Designing a minibinder against the trp operon repressor

The target was the trp operon repressor from Fastidiosibacteraceae.

Target sequence: MNEKDSWQKIIKLLTETTSETEMETILEYLLTSEEKVQLAGRISLTHLMLYSKLTQREIAKELGMSISTVTRCSNALKKLPEQAKEQFK

Starting minibinder: MSEESESEKRKRAIVKILFFFLGLMMIILDKRVERREEEGELEEIEEDEELIDEMVEALARIWDAMENGTLTDEMIEEFFRLMREFLSN

The two are predicted to dock like this:
Amino acid sequence: MNEKDSWQKIIKLLTETTSETEMETILEYLLTSEEKVQLAGRISLTHLMLYSKLTQREIAKELGMSISTVTRCSNALKKLPEQAKEQFK
Amino acid sequence: MSEESESEKRKRAIVKILFFFLGLMMIILDKRVERREEEGELEEIEEDEELIDEMVEALARIWDAMENGTLTDEMIEEFFRLMREFLSN
């Protein structure tokens, strides 16, 4: 089974999931505890970048992240359409 | 209130999953940058960052195409091609 087929299986599983409870069960199975913490931290980073008045240095200190991690998030967000950013609200 | 068609709902779900995958790739990038900075592999960091930038730009085009009703399978496959290239490093 090649890597393309593996990603397609993941997409199919996730797109066919119809409830938050089922989605939580799937993600709990697929992700390690560390990965969940890192993803949650990235969501917090994105929210602070979009909706707080904190500087990037303040965000890095608040979340315990390197300034380079925060800067990369900022650069990525600048490339996204404004309507796409609203999904993180 | 009119409902989205089944095809449109599936496309929105796929695009949200691509944002999730981008989040995972950026976590991997953060870890690679830390390791490569310690080992002095600065050119490799630039290559990884360029691939992530291309993925963000592809996702921005995908979002716009989804909103305009012009999203194609080829656009989604381009995102996965970039992701596979990034993961193979």

All structures here were predicted, and every verdict on binding was computed from them rather than measured.

Trial 1. With D30L and V56I, the binder underperformed the starting design badly in silico, and both mutations were dropped. Asp30 had formed a salt bridge with target Arg72, while Val56 lay against target Ala76, Lys79 and Leu80. Leucine cannot keep that charge pairing, a possible cause, but the mutant could not be placed reliably on the target.

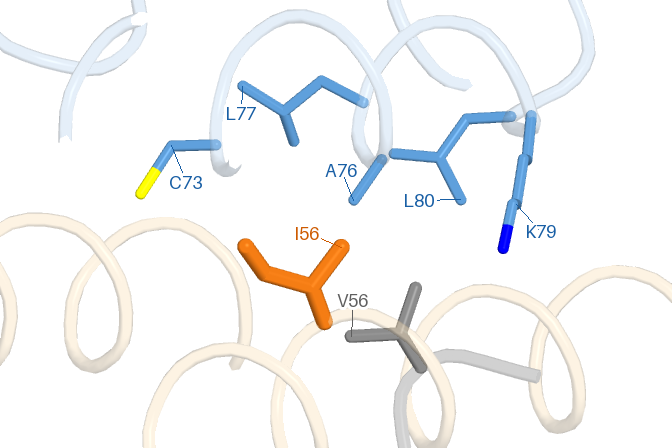
V56I near target Ala76, Lys79 and Leu80, with the old side chain gray, the new one orange and target residues blue, as in all close-ups. The close-ups each come from a single predicted structure, whose polar contacts are dashed; the description keeps to bonds found in a majority of the models.

Trial 2. I14L and F19L left predicted affinity about the same and were not kept. Leu14 met target Thr15 just as isoleucine had. Leu19 held on to target Gln87 and Phe88 but lost Leu80, which the binder's Leu59 picked up, perhaps compensating for the smaller side chain.

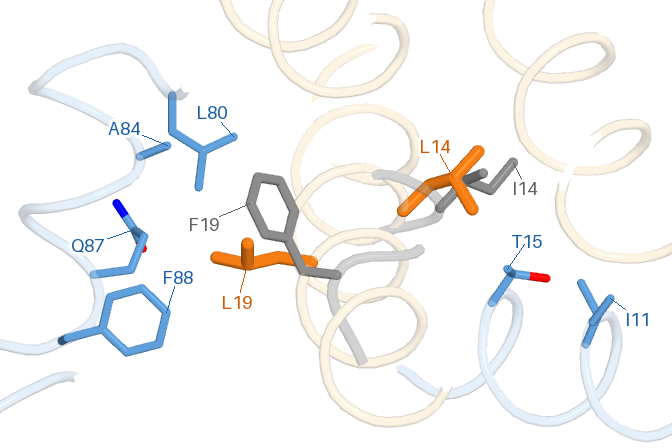
F19L and I14L with target Thr15, Leu80, Gln87 and Phe88.

Trial 3. F19R with V33L gave far lower predicted affinity and was discarded. Val33 had only grazed target Arg72, whereas Phe19 sat against target Leu80, Gln87 and Phe88. A charge in that largely hydrophobic patch was plausibly costly, though no dependable model of the complex emerged.

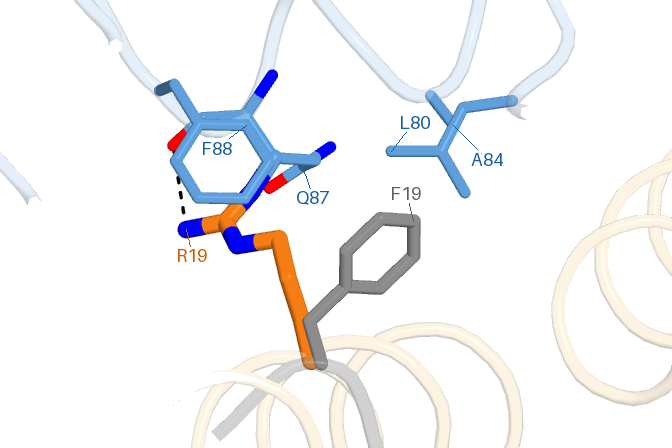
F19R beside target Leu80, Gln87 and Phe88.

Trial 4. A13R and R84I outperformed the starting design in silico, and this variant became the working design. Where alanine had hardly reached target Thr15, the longer Arg13 hydrogen-bonded to its backbone. Ile84 settled against target Glu3 and Trp7, replacing an arginine that only brushed Glu3 and Lys4. Either new interaction could have helped.

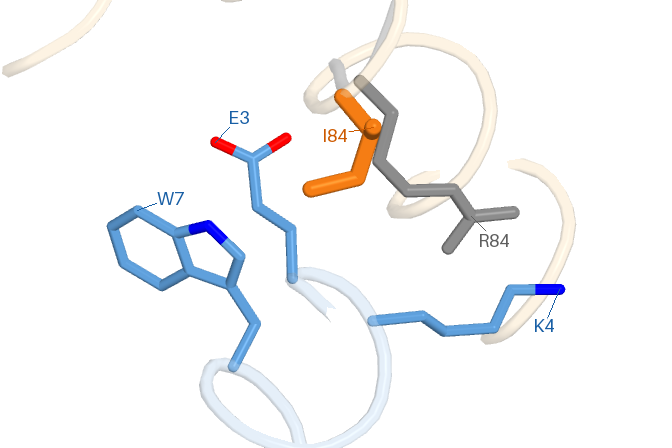
R84I with target Glu3, Lys4 and Trp7.

Trial 5. Predicted affinity fell with I84N and L87M, so neither was retained. Asn84 stayed against target Glu3 but swapped nonpolar contact with Trp7 for a hydrogen bond, and Met87 still touched that tryptophan. The binder's Phe20 also lost target Leu27. The hydrogen bond may have been a poor trade for hydrophobic cover.

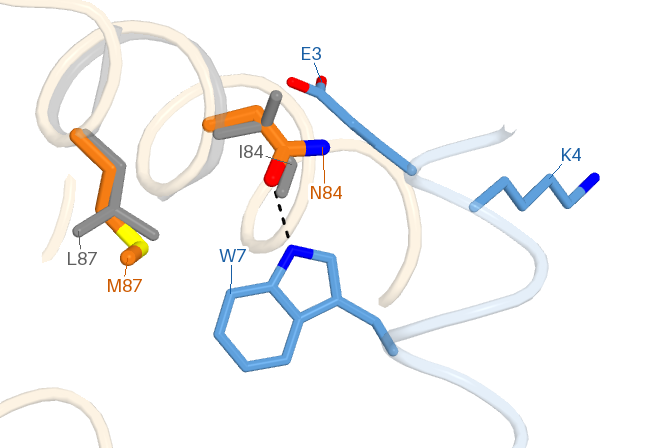
I84N and L87M near target Glu3 and Trp7.

Trial 6. K16E and D53E underperformed the working design by a wide margin in silico and were set aside. Binder position 16 remained at the fringe of target Gln87, and Glu53 kept the aspartate's salt bridge to target Lys79 while also leaning against it. These contacts did not explain the drop.

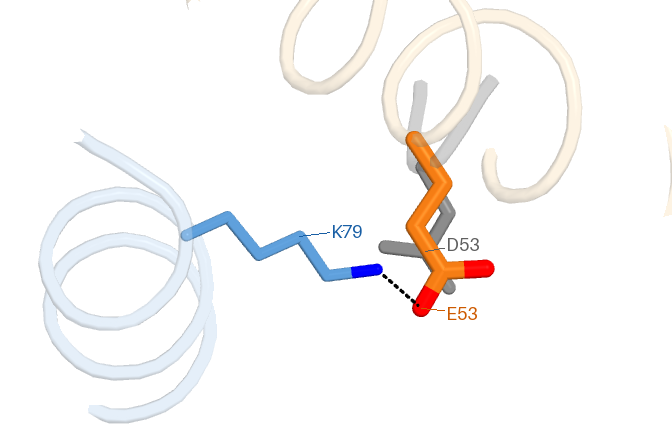
D53E next to target Lys79.

Trial 7. K31R and A60N lowered predicted affinity sharply and went no further. Lys31 had made a salt bridge with target Glu34 and a hydrogen bond with Gln38; arginine made neither. Asn60 bonded to the backbone of target Lys79 but gave up alanine's contact with Leu80. The binder's Val56 lost that leucine too, and its Glu49 lost the bridge to target Arg72, suggesting a wider disturbance.

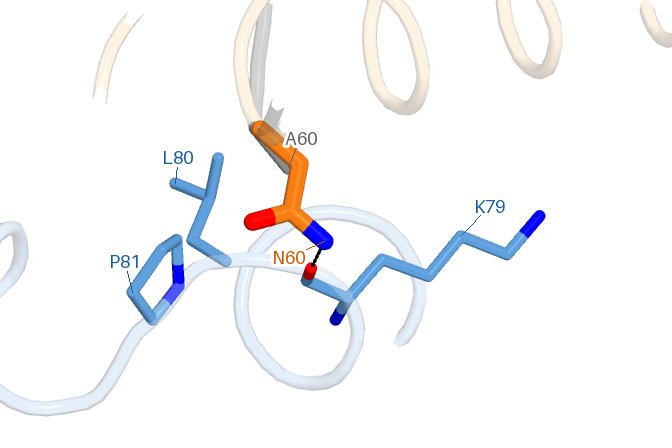
A60N with target Lys79, Leu80 and Pro81.

Trial 8. The variant carrying D30N and I84Y had much lower predicted affinity and was abandoned. Its placement on the target was uncertain. Asparagine keeps aspartate's shape without the charge that paired with target Arg72, so this result echoed trial 1, although the bulky tyrosine replacing Ile84 beside target Trp7 could also have been responsible.

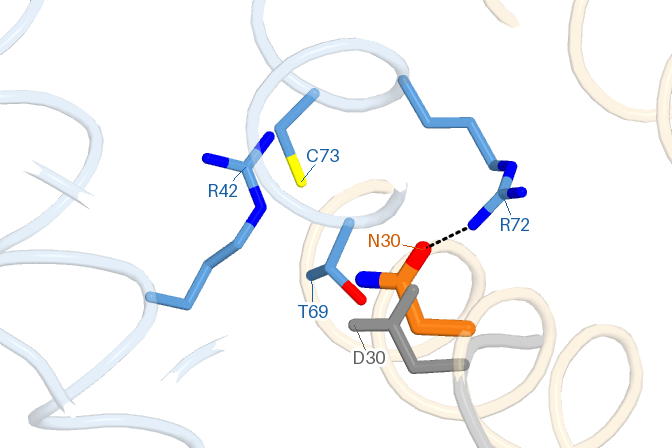
D30N among target Arg42, Thr69 and Arg72.

Trial 9. L29Y and W63Y underperformed heavily in silico, leaving the working design unchanged. Tyr29 still lay against target Arg72. Tyr63 kept tryptophan's contacts with target Pro81, Gln83 and Ala84 and added hydrogen bonds to Gln83 and Gln87. Elsewhere, however, binder Phe21, Leu24 and Glu49 lost target Ile10, Leu39 and Arg72, respectively, which may have outweighed the gains.

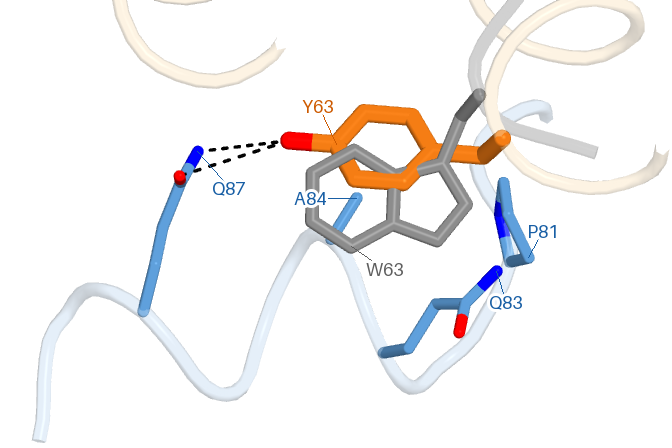
W63Y against target Pro81, Gln83, Ala84 and Gln87.

Trial 10. G23A and K31E made no real difference to predicted affinity and were not adopted. The added methyl group of Ala23 reached target Arg42. Glu31 lost lysine's salt bridge to target Glu34 but kept the hydrogen bond to Gln38. That bridge therefore looked dispensable, unless the alanine offset its loss.

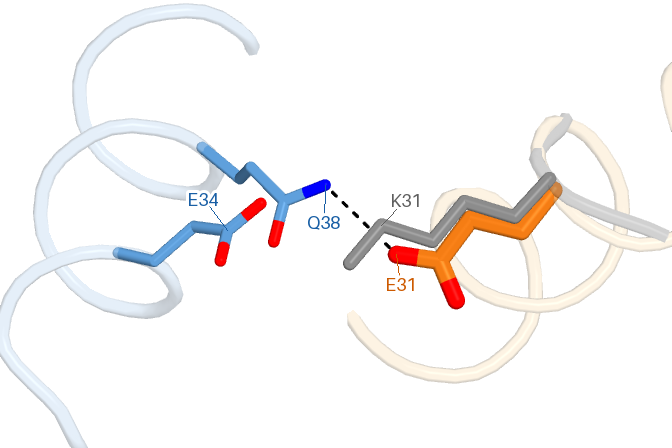
K31E near target Glu34 and Gln38.

Trial 11. Predicted affinity rose with I17V and L87I, and both joined the working design. The smaller Val17 still met target Ile11, Leu14 and Thr15, and Ile87 stayed on target Trp7. Binder Arg13 gained target Thr18, while Ile84 lost target Glu3. A subtly better fit was possible, but the contacts offered no clear reason.

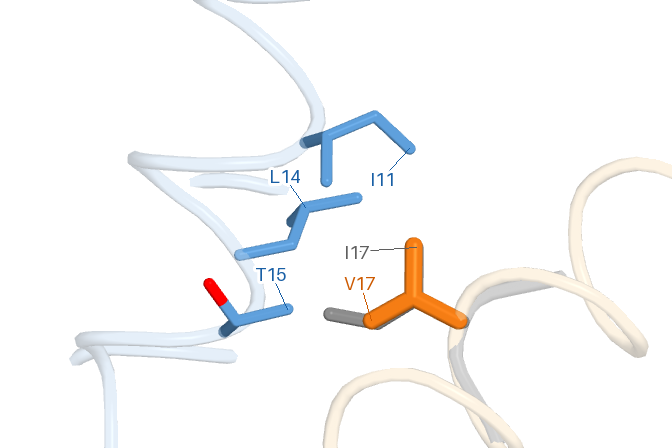
I17V with target Ile11, Leu14 and Thr15.

Trial 12. R10T and F20W fell far below the working design in predicted affinity and were rejected. Arg10 had been marginal, but Phe20 had nestled among target Leu14, Leu27 and Leu39. Neither replacement made lasting contact, and binder Arg13 lost its hydrogen bond to target Thr15. Tryptophan was probably too large for this leucine-lined site.

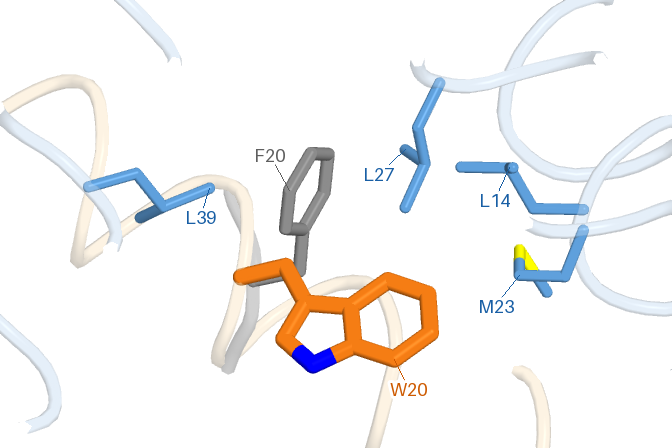
F20W with target Leu14, Leu27 and Leu39.

Trial 13. E57D and E67D underperformed in silico and were left behind. Asp57 preserved the salt bridge to target Lys79, and binder position 67 still only skimmed target Gln83. Binder Val56 and Ala60, however, lost target Leu80 and Pro81, respectively. Holding the bridge with a shorter side chain may have shifted the second helix.

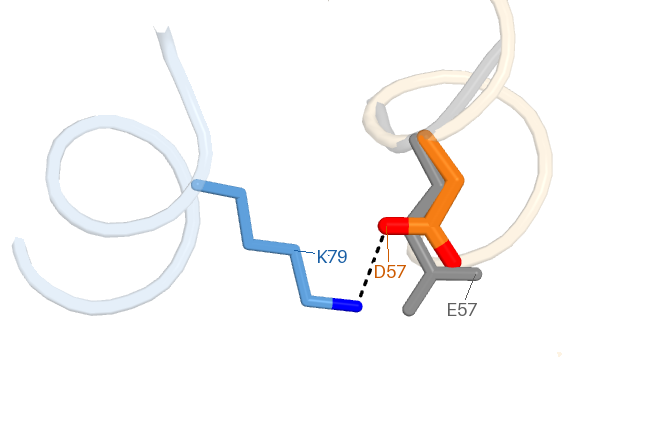
E57D beside target Lys79.

Trial 14. Combining E49K with D64E lowered predicted affinity, so the working design stood. Glu49 had paired with target Arg72, and lysine put a positive charge beside it instead. That repulsion likely outweighed the firmer contact Glu64 made with target Pro81. Binder Arg13 also slipped off target Thr18.

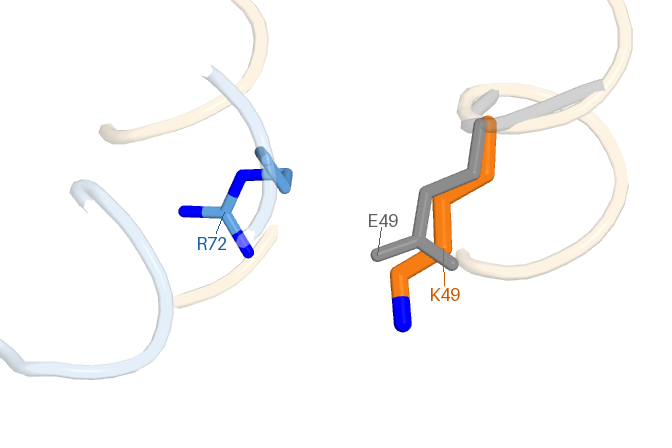
E49K next to target Arg72.

Trial 15. L18Q and S88H outperformed the working design in silico and were carried forward. Leu18 had scarcely touched target Ile11, and glutamine made no stable contact. His88 hydrogen-bonded to target Glu3, which serine had only approached. This bond was a plausible source of the gain, though it was never tested alone and some nearby contacts were lost.

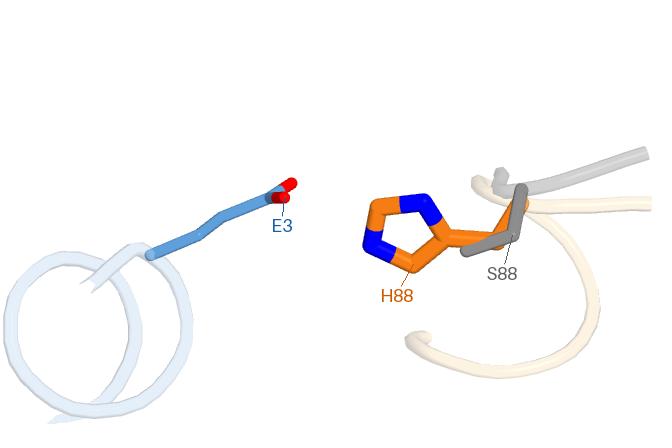
S88H with target Glu3.

Trial 16. F19T and L24G brought a steep fall in predicted affinity and were discarded. Both removed hydrophobic bulk, Phe19 from target Leu80 and Phe88, and Leu24 from target Leu39. Glycine also tends to destabilize helices. Any of these effects might have contributed, but the predicted complex was too uncertain to tell.

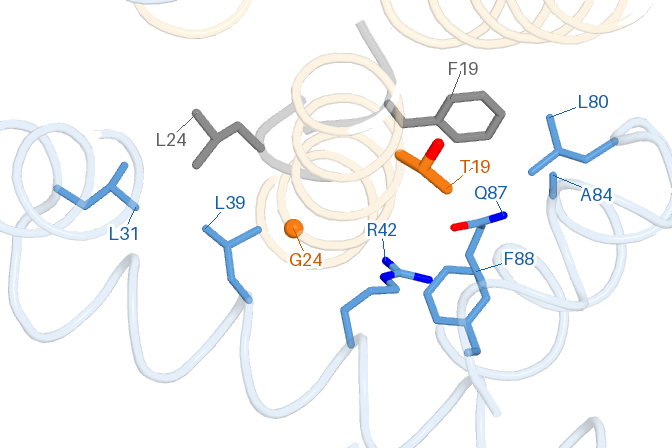
F19T and L24G with target Leu39, Leu80 and Phe88.

Trial 17. With M83R and I87H, the design underperformed severely in silico, and neither mutation stayed. Both original residues had rested on target Trp7. Arg83 still did, but His87 left it to hydrogen-bond with target Glu3, while binder His88 lost that same partner. The tryptophan seemed to prefer nonpolar neighbors.

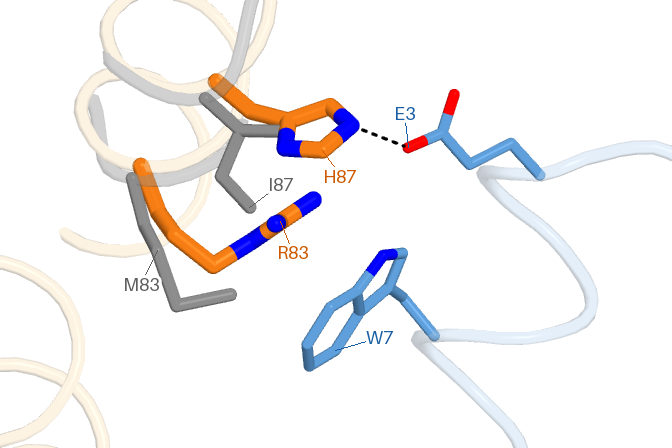
I87H and M83R near target Glu3 and Trp7.

Trial 18. Predicted affinity held roughly level with D64G and F80L, which were not taken up. Gly64 gave up a faint contact with target Pro81. The binder's Leu80 kept phenylalanine's contact with target Ile11 and added Gln8, while gains and losses elsewhere apparently balanced. An aromatic ring did not seem essential here.

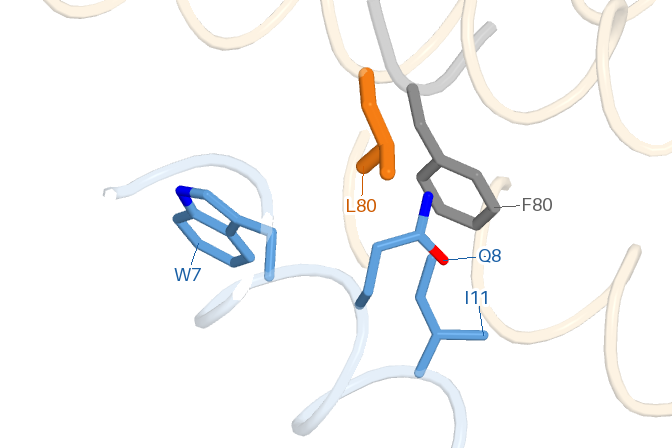
F80L with target Trp7, Gln8 and Ile11.

Trial 19. R10Q and F80Y performed on a par with the working design in silico and were not kept. Gln10 was as peripheral to target Thr15 as arginine had been. Tyr80 met target Ile11 just as phenylalanine did, its hydroxyl bringing no evident benefit.

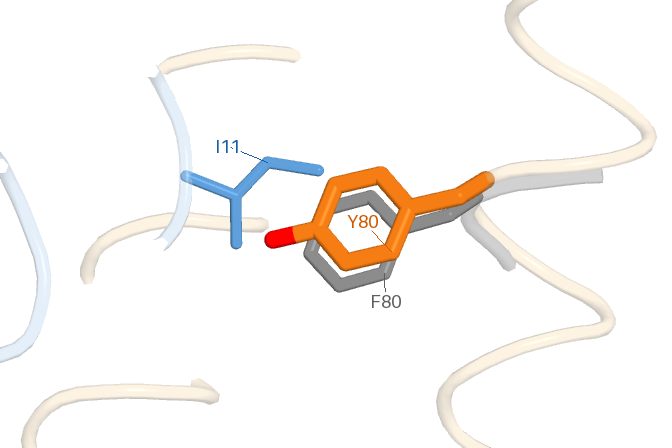
F80Y against target Ile11.

The best design came from trial 15 and carried A13R, I17V, L18Q, R84I, L87I and S88H. Its modelled interface was confident, and its predicted affinity was far higher than that of the starting design.

Final minibinder: MSEESESEKRKRRIVKVQFFFLGLMMIILDKRVERREEEGELEEIEEDEELIDEMVEALARIWDAMENGTLTDEMIEEFFRLMIEFIHN

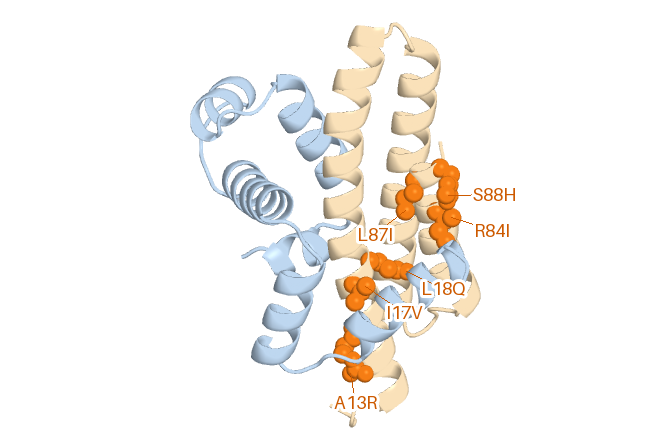
The final complex, with the target pale blue, the binder pale orange and side chains that differ from the start shown as orange spheres.

Because mutations came in pairs, lessons about single positions remain inferences. The predictions favored a hydrophobic core on the binder's first helix: Phe19 (leucine was tolerated) against target Leu80 and Phe88, Phe20 among the target's leucines, and Leu24 on target Leu39. Binder Phe21, Met26 and Ile27 also carried the interface but were never varied. On the second helix, the predictions favored keeping Val56, a small Ala60 and Trp63 along the target stretch from Ala76 to Gln87. On the third, they favored nonpolar residues at 83, 84 and 87 near target Trp7, while binder position 80 accepted phenylalanine, leucine or tyrosine.

Around this core, the predictions favored acidic Asp30 and Glu49 facing target Arg72, Glu57 facing target Lys79, and hydrogen bonds from Arg13 and His88 to target Thr15 and Glu3. They argued against removing the negative charges near target Arg72, enlarging binder Phe20, making binder position 19 polar, and trading hydrophobic contact for extra hydrogen bonds.